# A Helical Minibinder for Acetate CoA-Transferase YdiF

A loop glycine, with no side chain to cover its backbone, is the most distinctive residue of this site on acetate CoA-transferase YdiF from Eubacteriales. Hydrophobic, polar and charged residues surround it.

The target sequence, which may be a single domain of the enzyme, is: MQKICFDELLSIENIIARRAAMELTEESAVRMNVFQIDSYGNVNIKTDKERIQEPDVLLKHAAKAGKAVFTATFTSGLHPGEEPIYEIGEGHIKVLKEGNLRRFVGQVDSISFNGRILLEQGGQIIYVTERCVFELTGEGLLLTEIAPGADIQKDILDQMEFTPLFSENLKQMPTHIFKEN

The starting design, a 75-residue minibinder, is: MSKEQRFIKSQVKLVKLMKRFKGSPDPEVKRLIGRAKDLIDRLNDYDYKSEKDEEELIEELEKTVEELEKIAKKQ

Structure prediction before any mutation:
């Protein structure tokens, strides 16, 4: 086995997992992959019903931890083969072809988690993607980090059904998560 | 302020300016927006050979955005 496929070593799923892990400590958060996120900070999980807890139970667990971390690909495809295509490496990411399924929508199809209740209790909600990171605030989703190489207008704002708030301390995501180990 | 922070701030300013100038027929506004977009593309594609070249691209982007801001103040 003399040839290594770099696509198998770096993937958007690995980038998302690496960035999300930076928000997790042994006691620190409820982490969950989500299908949709909306302008109010609600998420739609759209997973196996057997594993989905009632919204109140999920909120109680997140309140005990003080933090929720939601993960998602920024876009996807309506059908297999319509997902975005990326070039990843050397500390940055480039979208070569955009997908046709939006995950950041004006209103989710079903509310699996309403983060505003957690906010009122002093909790923190963070949304991690391969392109950017958001934090929920009382005024909406706050854009806090941009992936190195991502175009804010083309790769983020144009792919959302709503406009996020911009952090005054907006920064790049750590370049090391976009590199092979 | 780091180069990365200056680059990000310039992009955020351009986002706001593009919204403000949406539909503007002004040829100078169109030219400046096009120039800023080209500079952002070059920076995001790492199309430069040195830290000095990178700095020059960021400075040129900042100046381009500043010119747009001056036009916005006159309107």
């Amino acid at each position: 086995m003399q040839k290594i496929c770099f696509d198998e070593l770096l993937s958007i799923e690995n980038i998302i997992a690496r960035r999300a892990a930076m928000e997790l400590t042994e006691e620190s958060a409820v982490r969950m992959n989500v299908f949709q996120i909306d302008s109010y900070g609600n998420v739609n999980i759209k997973t196996d019903k057997e594993r989905i807890q009632e919204p109140d139970v999920l909120l109680k667990h997140a309140a005990k931890a003080g933090k929720a971390v939601f993960t998602a690909t920024f876009t996807s495809g309506l059908h297999p083969g319509e997902e975005p295509i990326y070039e990843i490496g050397e500390g940055h990411i480039k979208v070569l072809k955009e997908g046709n399924l939006r995950r950041f929508v004006g209103q989710v199809d079903s509310i699996s988690f309403n983060g505003r209740i957690l906010l009122e209790q002093g909790g923190q909600i963070i949304y991690v993607t391969e392109r950017c990171v958001f934090e929920l605030t009382g005024e909406g989703l706050l854009l806090t980090e941009i992936a190195p190489g991502a175009d804010i207008q083309k790769d983020i704002l144009d792919q959302m059904e709503f406009t996020p708030l911009f952090s005054e301390n907006l920064k790049q995501m750590p370049t090391h998560i976009f590199k092979e180990n | 302020m780091s180069k990365e922070q200056r680059f990000i701030k310039s992009q955020v300013k351009l986002v706001k300016l593009m919204k403000r100038f949406k539909g503007s027929p002004d040829p100078e506004v169109k030219r400046l927006i096009g120039r800023a977009k080209d500079l952002i593309d070059r920076l995001n594609d790492y199309d430069y050979k040195s830290e000095k070249d990178e700095e020059e691209l960021i400075e040129e982007l900042e100046k381009t955005v500043e010119e747009l801001e001056k036009i916005a103040k006159k309107q």

Every structure and outcome described here comes from computation, and none from experimental measurement.

In the starting model, the binder's first helix lays Glu4, Ile8, Gln11, Val12 and Val15 along the target. Its second helix sets Asn44 against the target's glycine, Gly149. Each mutant is made from, and compared with, the working design, meaning the best design up to that point.

## The first helix beside Gln153 and Leu157

With M18R, predicted binding improves relative to the starting design. Met18, in the binder's first helix, has no stable contact with the target, whereas arginine rests against the target's Gln153. A long side chain with a polar tip plausibly suits this polar neighbour better than a thioether does. The mutation enters the working design.

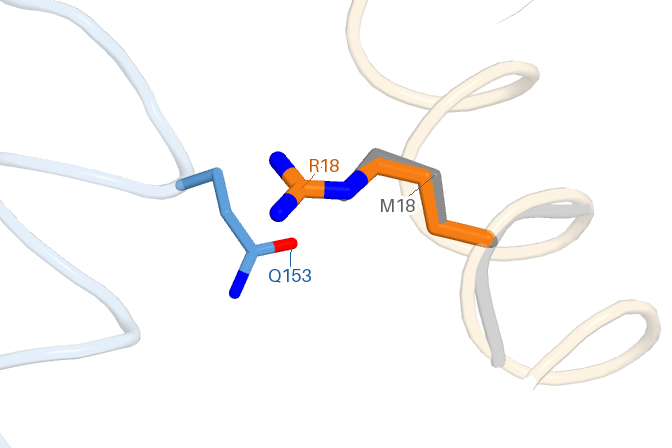
M18R near the target's Gln153, with the old side chain in gray, the new one in orange and target residues in blue. Here and below, any dashes link polar atoms that lie close in one sampled model; the text counts only contacts that most of the models share.

Computed affinity after V15A stands far below that of the working design. One turn earlier in the helix, the binder's Val15 sits against the target's Leu157, while alanine only grazes Leu157 and Gln153. Removing two methyl groups probably leaves a gap in a hydrophobic contact, and valine is retained.

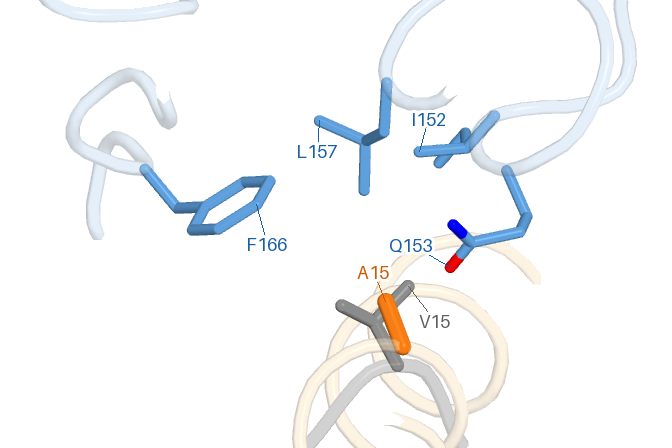
V15A among the target's Ile152, Gln153, Leu157 and Phe166.

## The second helix at the Gly149 loop

The expected effect of N44K is that binding gets much weaker. Asn44, in the binder's second helix, lies against the target's Gly149. Lysine instead runs along the target's Asp151 and forms a salt bridge with Asp155, but also approaches the like charge of Lys154. The new ion pair apparently cannot make up for that repulsion and the lost fit against the glycine.

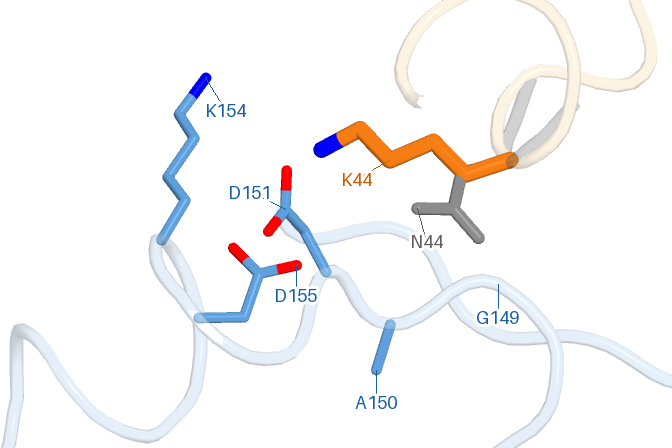
N44K with the target's Gly149, Asp151, Lys154 and Asp155.

The binder bearing N44H is predicted to hold the target far less well than the working design. Histidine keeps the contact with the target's Gly149, adds one with Asp151 and hydrogen bonds to the backbone of Ala150. These contacts look favorable and do not explain the result, although the ring may fit the loop less comfortably than a compact amide. Asn44 stays.

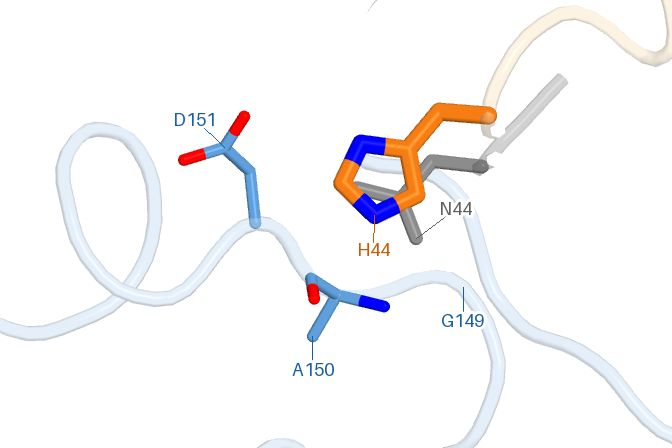
N44H beside the target's Gly149, Ala150 and Asp151.

## The first helix from Gln172 to Ile152

If I8Q were made, binding is predicted to be severely compromised. Ile8, in the binder's first helix, nestles against the target's loop residues Leu170, Lys171 and Gln172. With glutamine, the binder cannot be placed reliably on the target. The position seems to need a hydrocarbon side chain, since a polar amide is costly to bury without hydrogen-bonding partners.

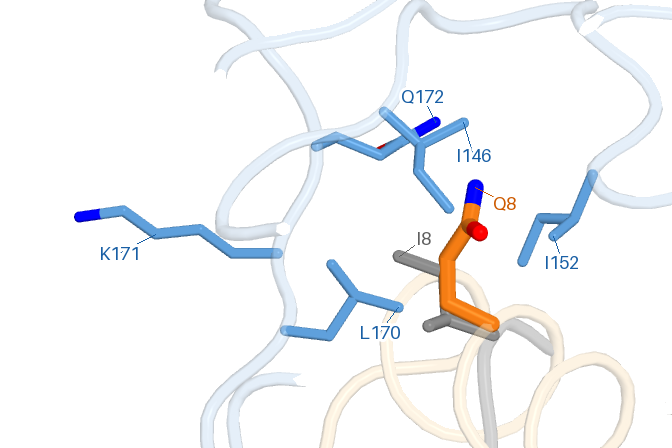
I8Q with the target's Ile146, Ile152, Leu170, Lys171 and Gln172.

For E4L, the predicted outcome is a large loss of affinity. Near the start of the same helix, the binder's Glu4 leans on the target's Gln172, and the leucine mutant has no dependable docked arrangement. A polar side chain may suit this glutamine better than a hydrophobic one, though a single contact hardly accounts for so large an effect.

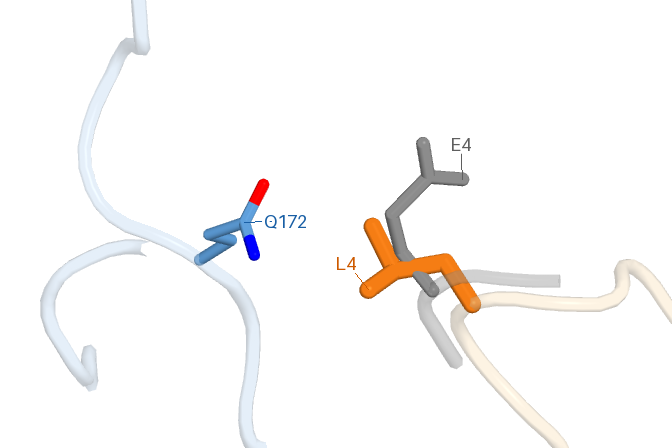
E4L next to the target's Gln172.

With Q11N, modelled binding deteriorates sharply. The binder's Gln11, also in the first helix, both lies against the target's Ile152 and hydrogen bonds to its backbone. The model of the asparagine mutant is too uncertain to show contacts. Asparagine has the same amide but is one methylene shorter, so it presumably cannot reach that backbone.

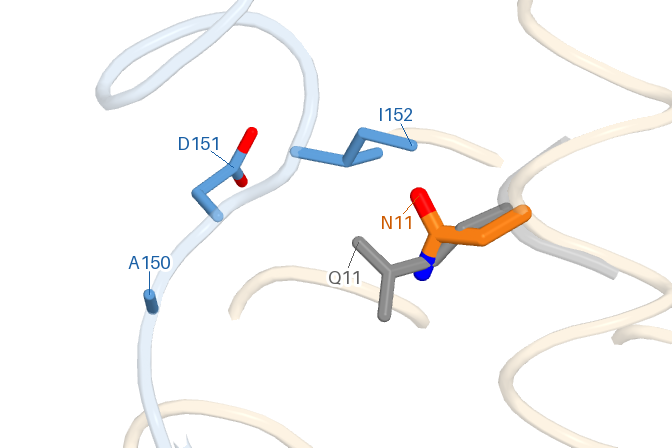
Q11N near the target's Ala150, Asp151 and Ile152.

Predicted affinity after Q11P falls far below that of the working design. Again, no trustworthy complex emerges. Proline has no amide with which to reproduce the bond to the target's Ile152, and it also tends to kink a helix. Both substitutions point to a need for an amide at glutamine's reach, and the working design still carries only M18R.

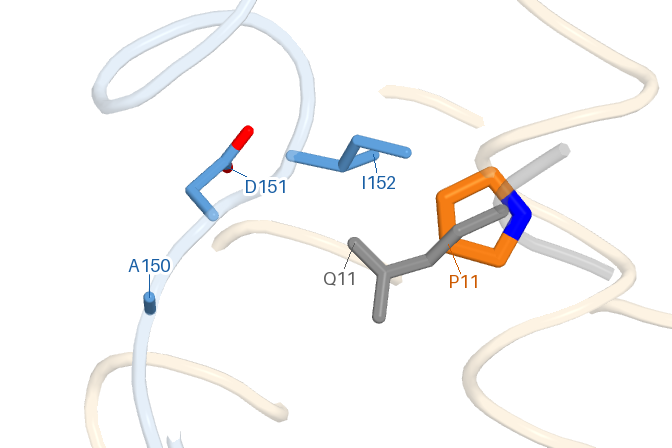
Q11P with the target's Ala150, Asp151 and Ile152.

## Position 18 opposite Gln153

R18K is predicted to weaken binding. Where the binder's Arg18 rests on the target's Gln153, lysine only brushes it. Both residues are positive, so charge alone does not seem sufficient. The longer reach and broad guanidinium group of arginine may provide the better contact.

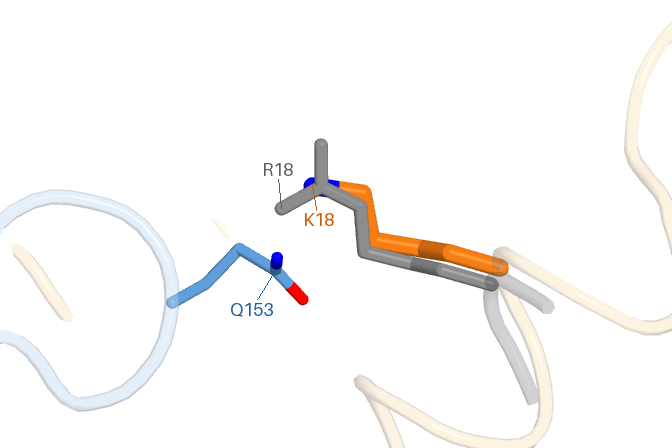
R18K beside the target's Gln153.

The binder bearing R18Y is expected to adhere much more weakly than the working design. The arginine contact with the target's Gln153 gives way to a complex that cannot be modelled with confidence. A bulky, rigid ring may adapt to this neighbour less readily than a flexible chain.

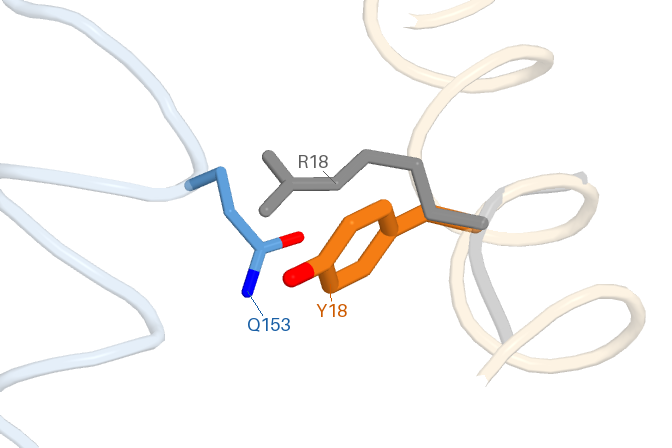
R18Y and the target's Gln153.

Were R18H made, binding would be expected to be badly impaired. The binder's placement is again uncertain. Histidine is polar, but it is shorter than arginine and mostly uncharged, and may be unable to meet the target's Gln153 in the same way. Both rings fare worse than lysine, and Arg18 remains.

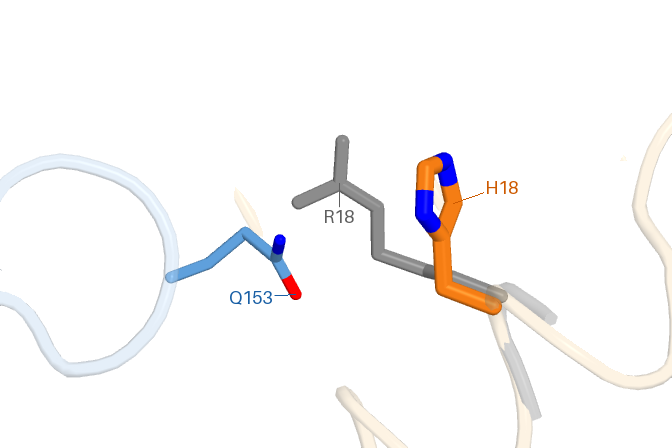
R18H opposite the target's Gln153.

## Position 8 and the Leu170 loop

For I8L, the prediction is a gain of affinity. Leucine keeps the contacts that the binder's isoleucine makes with the target's Leu170, Lys171 and Gln172, and also reaches Ile146 on a strand. Branching one carbon farther from the backbone appears to fill this space better while preserving the hydrophobic character that glutamine lacks. I8L joins M18R in the working design.

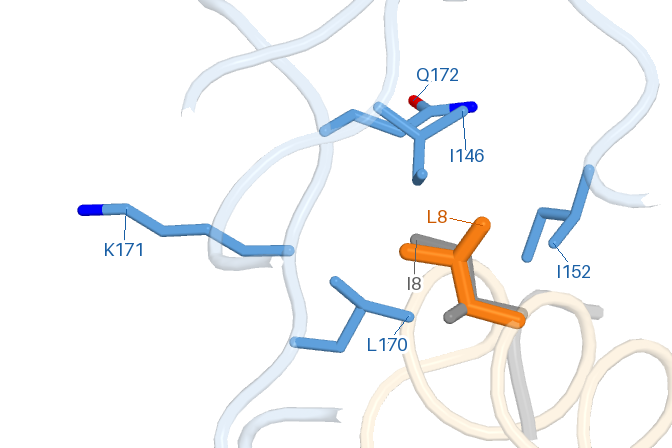
I8L among the target's Ile146, Ile152, Leu170, Lys171 and Gln172.

## Position 44 and the Gly149 loop

With N44G, computed binding declines steeply. The binder adopts a different pose, in which position 44 has left the target's Gly149 and only skims Met1 and Lys3. Glycine offers no side chain to fit the loop and also favors helices poorly. Smaller is evidently no better than larger here, which suggests that asparagine helps to seat the second helix.

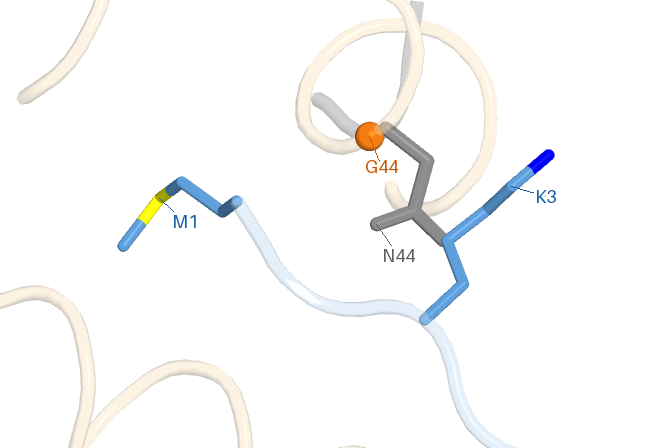
N44G with the target's Met1 and Lys3, the old binder being laid onto the new pose.

## The margins of the two helices

Modelled affinity after Q5E stands above that of the working design. Position 5, in the binder's first helix, makes only glancing contact with the target's Leu170 as either residue, so the contacts do not explain the gain. A negative charge near the start of a helix can stabilize it, which is one possible cause. Q5E is carried forward with I8L and M18R.

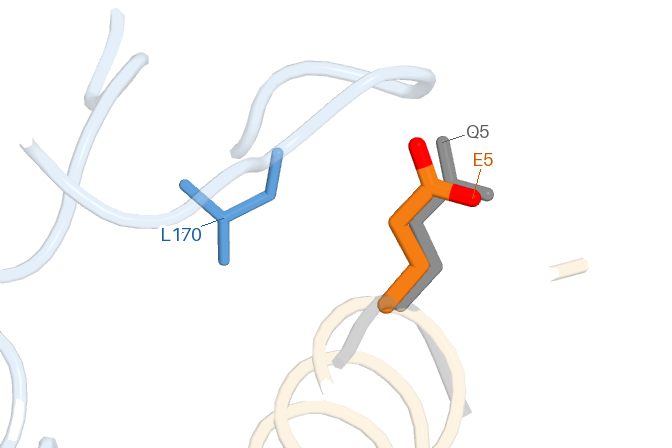
Q5E near the target's Leu170.

The predicted effect of I40N is that binding becomes much weaker. Ile40, in the binder's second helix, scarcely meets the target's Asp151, whereas Asn40 hydrogen bonds to it, as Asn44 now does too. However, Asn44 leaves the target's Gly149, and the binder's Gln11 loses its bond to the backbone of Ile152. The new bonds seem to draw the binder away from more valuable contacts, and Ile40 is kept.

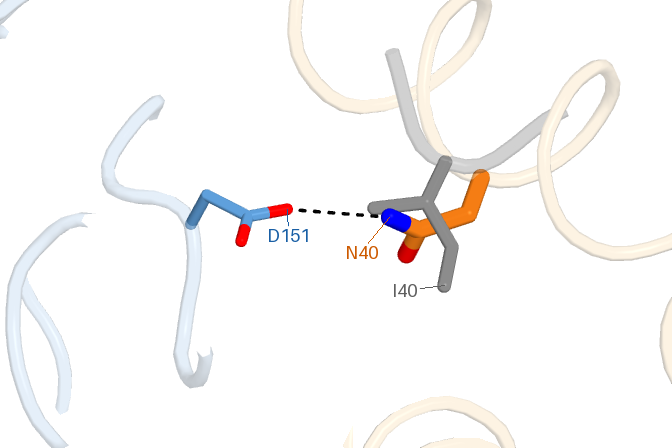
I40N beside the target's Asp151.

## The Gly149 loop and Gln153

The binder bearing N44Y is predicted to grip the target far more poorly than the working design. In place of the binder's Asn44 lying against the target's Gly149, there is no well-defined complex. Tyrosine is probably too large for a position so close to the loop's backbone.

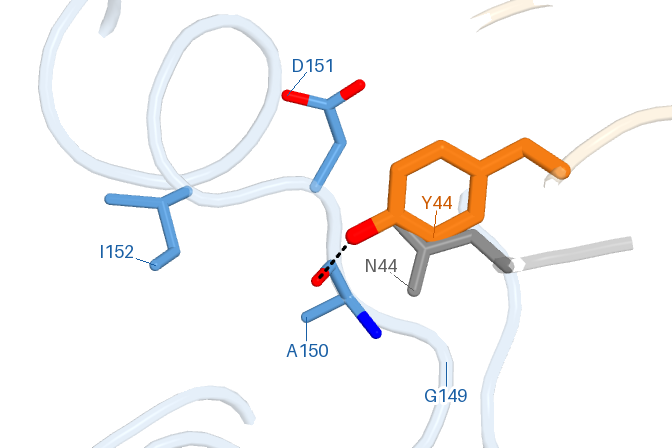
N44Y with the target's Gly149, Ala150, Asp151 and Ile152.

If N44D were made, binding would be expected to suffer greatly. Aspartate nearly matches asparagine in shape, yet the binder no longer docks convincingly at the target's Gly149. It would add negative charge near the target's Asp151, which already lies close to the binder's Asp41. Together, the substitutions at position 44 suggest that both size and a neutral amide matter.

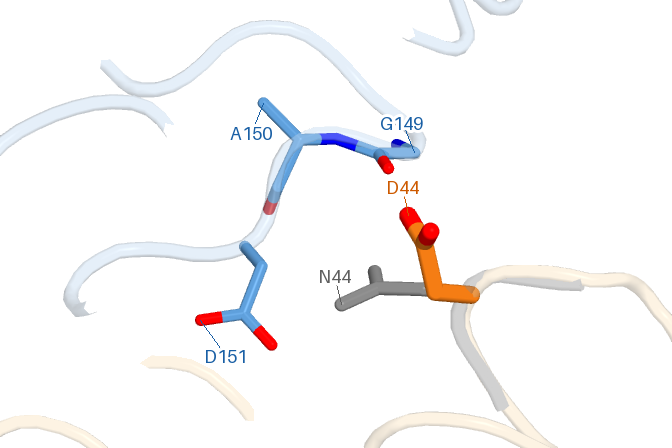
N44D near the target's Gly149, Ala150 and Asp151, with the mutant laid onto the earlier design's pose.

For R18H, now in the presence of Q5E/I8L, the predicted outcome is again a large loss of affinity. The binder's Arg18 touches the target's Gln153 only lightly in this working design, yet histidine still leaves the complex unresolved. So faint a contact does not explain the loss, and arginine may contribute in some other way.

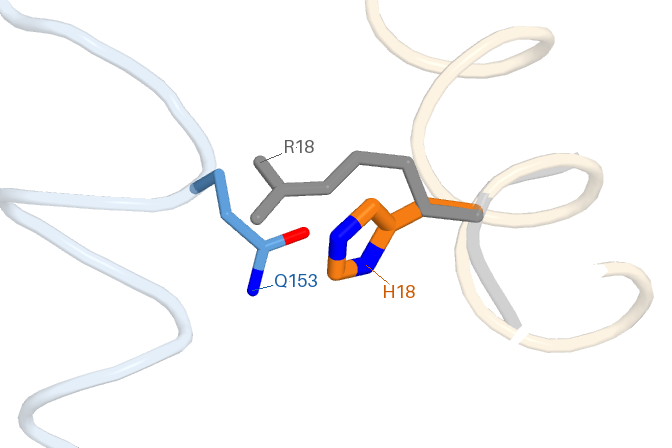
R18H near the target's Gln153, with the mutant laid onto the earlier design's pose.

## The whole interface

The best design is Q5E/I8L/M18R, which has a confidently modelled interface and is predicted to bind far better than the starting design.

Its sequence is: MSKEERFLKSQVKLVKLRKRFKGSPDPEVKRLIGRAKDLIDRLNDYDYKSEKDEEELIEELEKTVEELEKIAKKQ

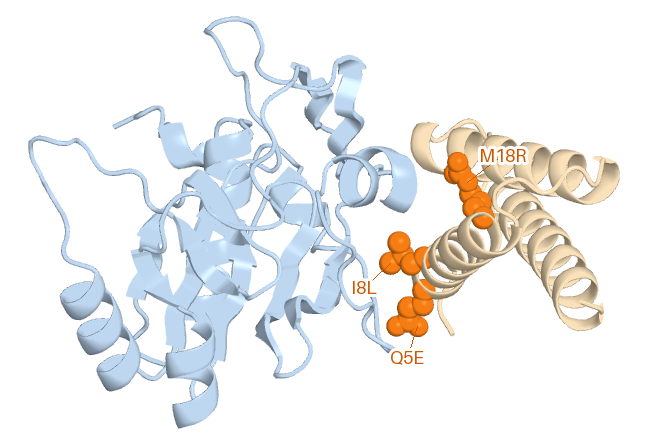
The final complex, with the target in pale blue, the binder in pale orange and the side chains that differ from the start as orange spheres.

Along the binder's first helix, the predictions favor leucine at position 8, against the target's Ile146 and Leu170 to Gln172, and valine at 15, against Gln153 and Leu157. Position 11 needs glutamine's reach to the backbone of the target's Ile152. Glutamate is preferred at positions 4 and 5, and a long, flexible arginine at 18, for less certain reasons. On the second helix, the compact, neutral Asn44 against the target's Gly149 outperforms every replacement tried.

The binder's Val12, Asp45 and Tyr46 complete the interface, meeting the target's Phe166, Lys94 and His92 respectively, with Asp45 forming a salt bridge. Their importance is untested.

The predictions disfavor a polar residue at position 8, leucine at 4, shorter side chains at 11 or 15, rings at 18, and changes of size or charge at 44. They also weigh against gaining polar bonds around the target's Asp151 at the expense of the close fit to Gly149 and the backbone hydrogen bond to Ile152.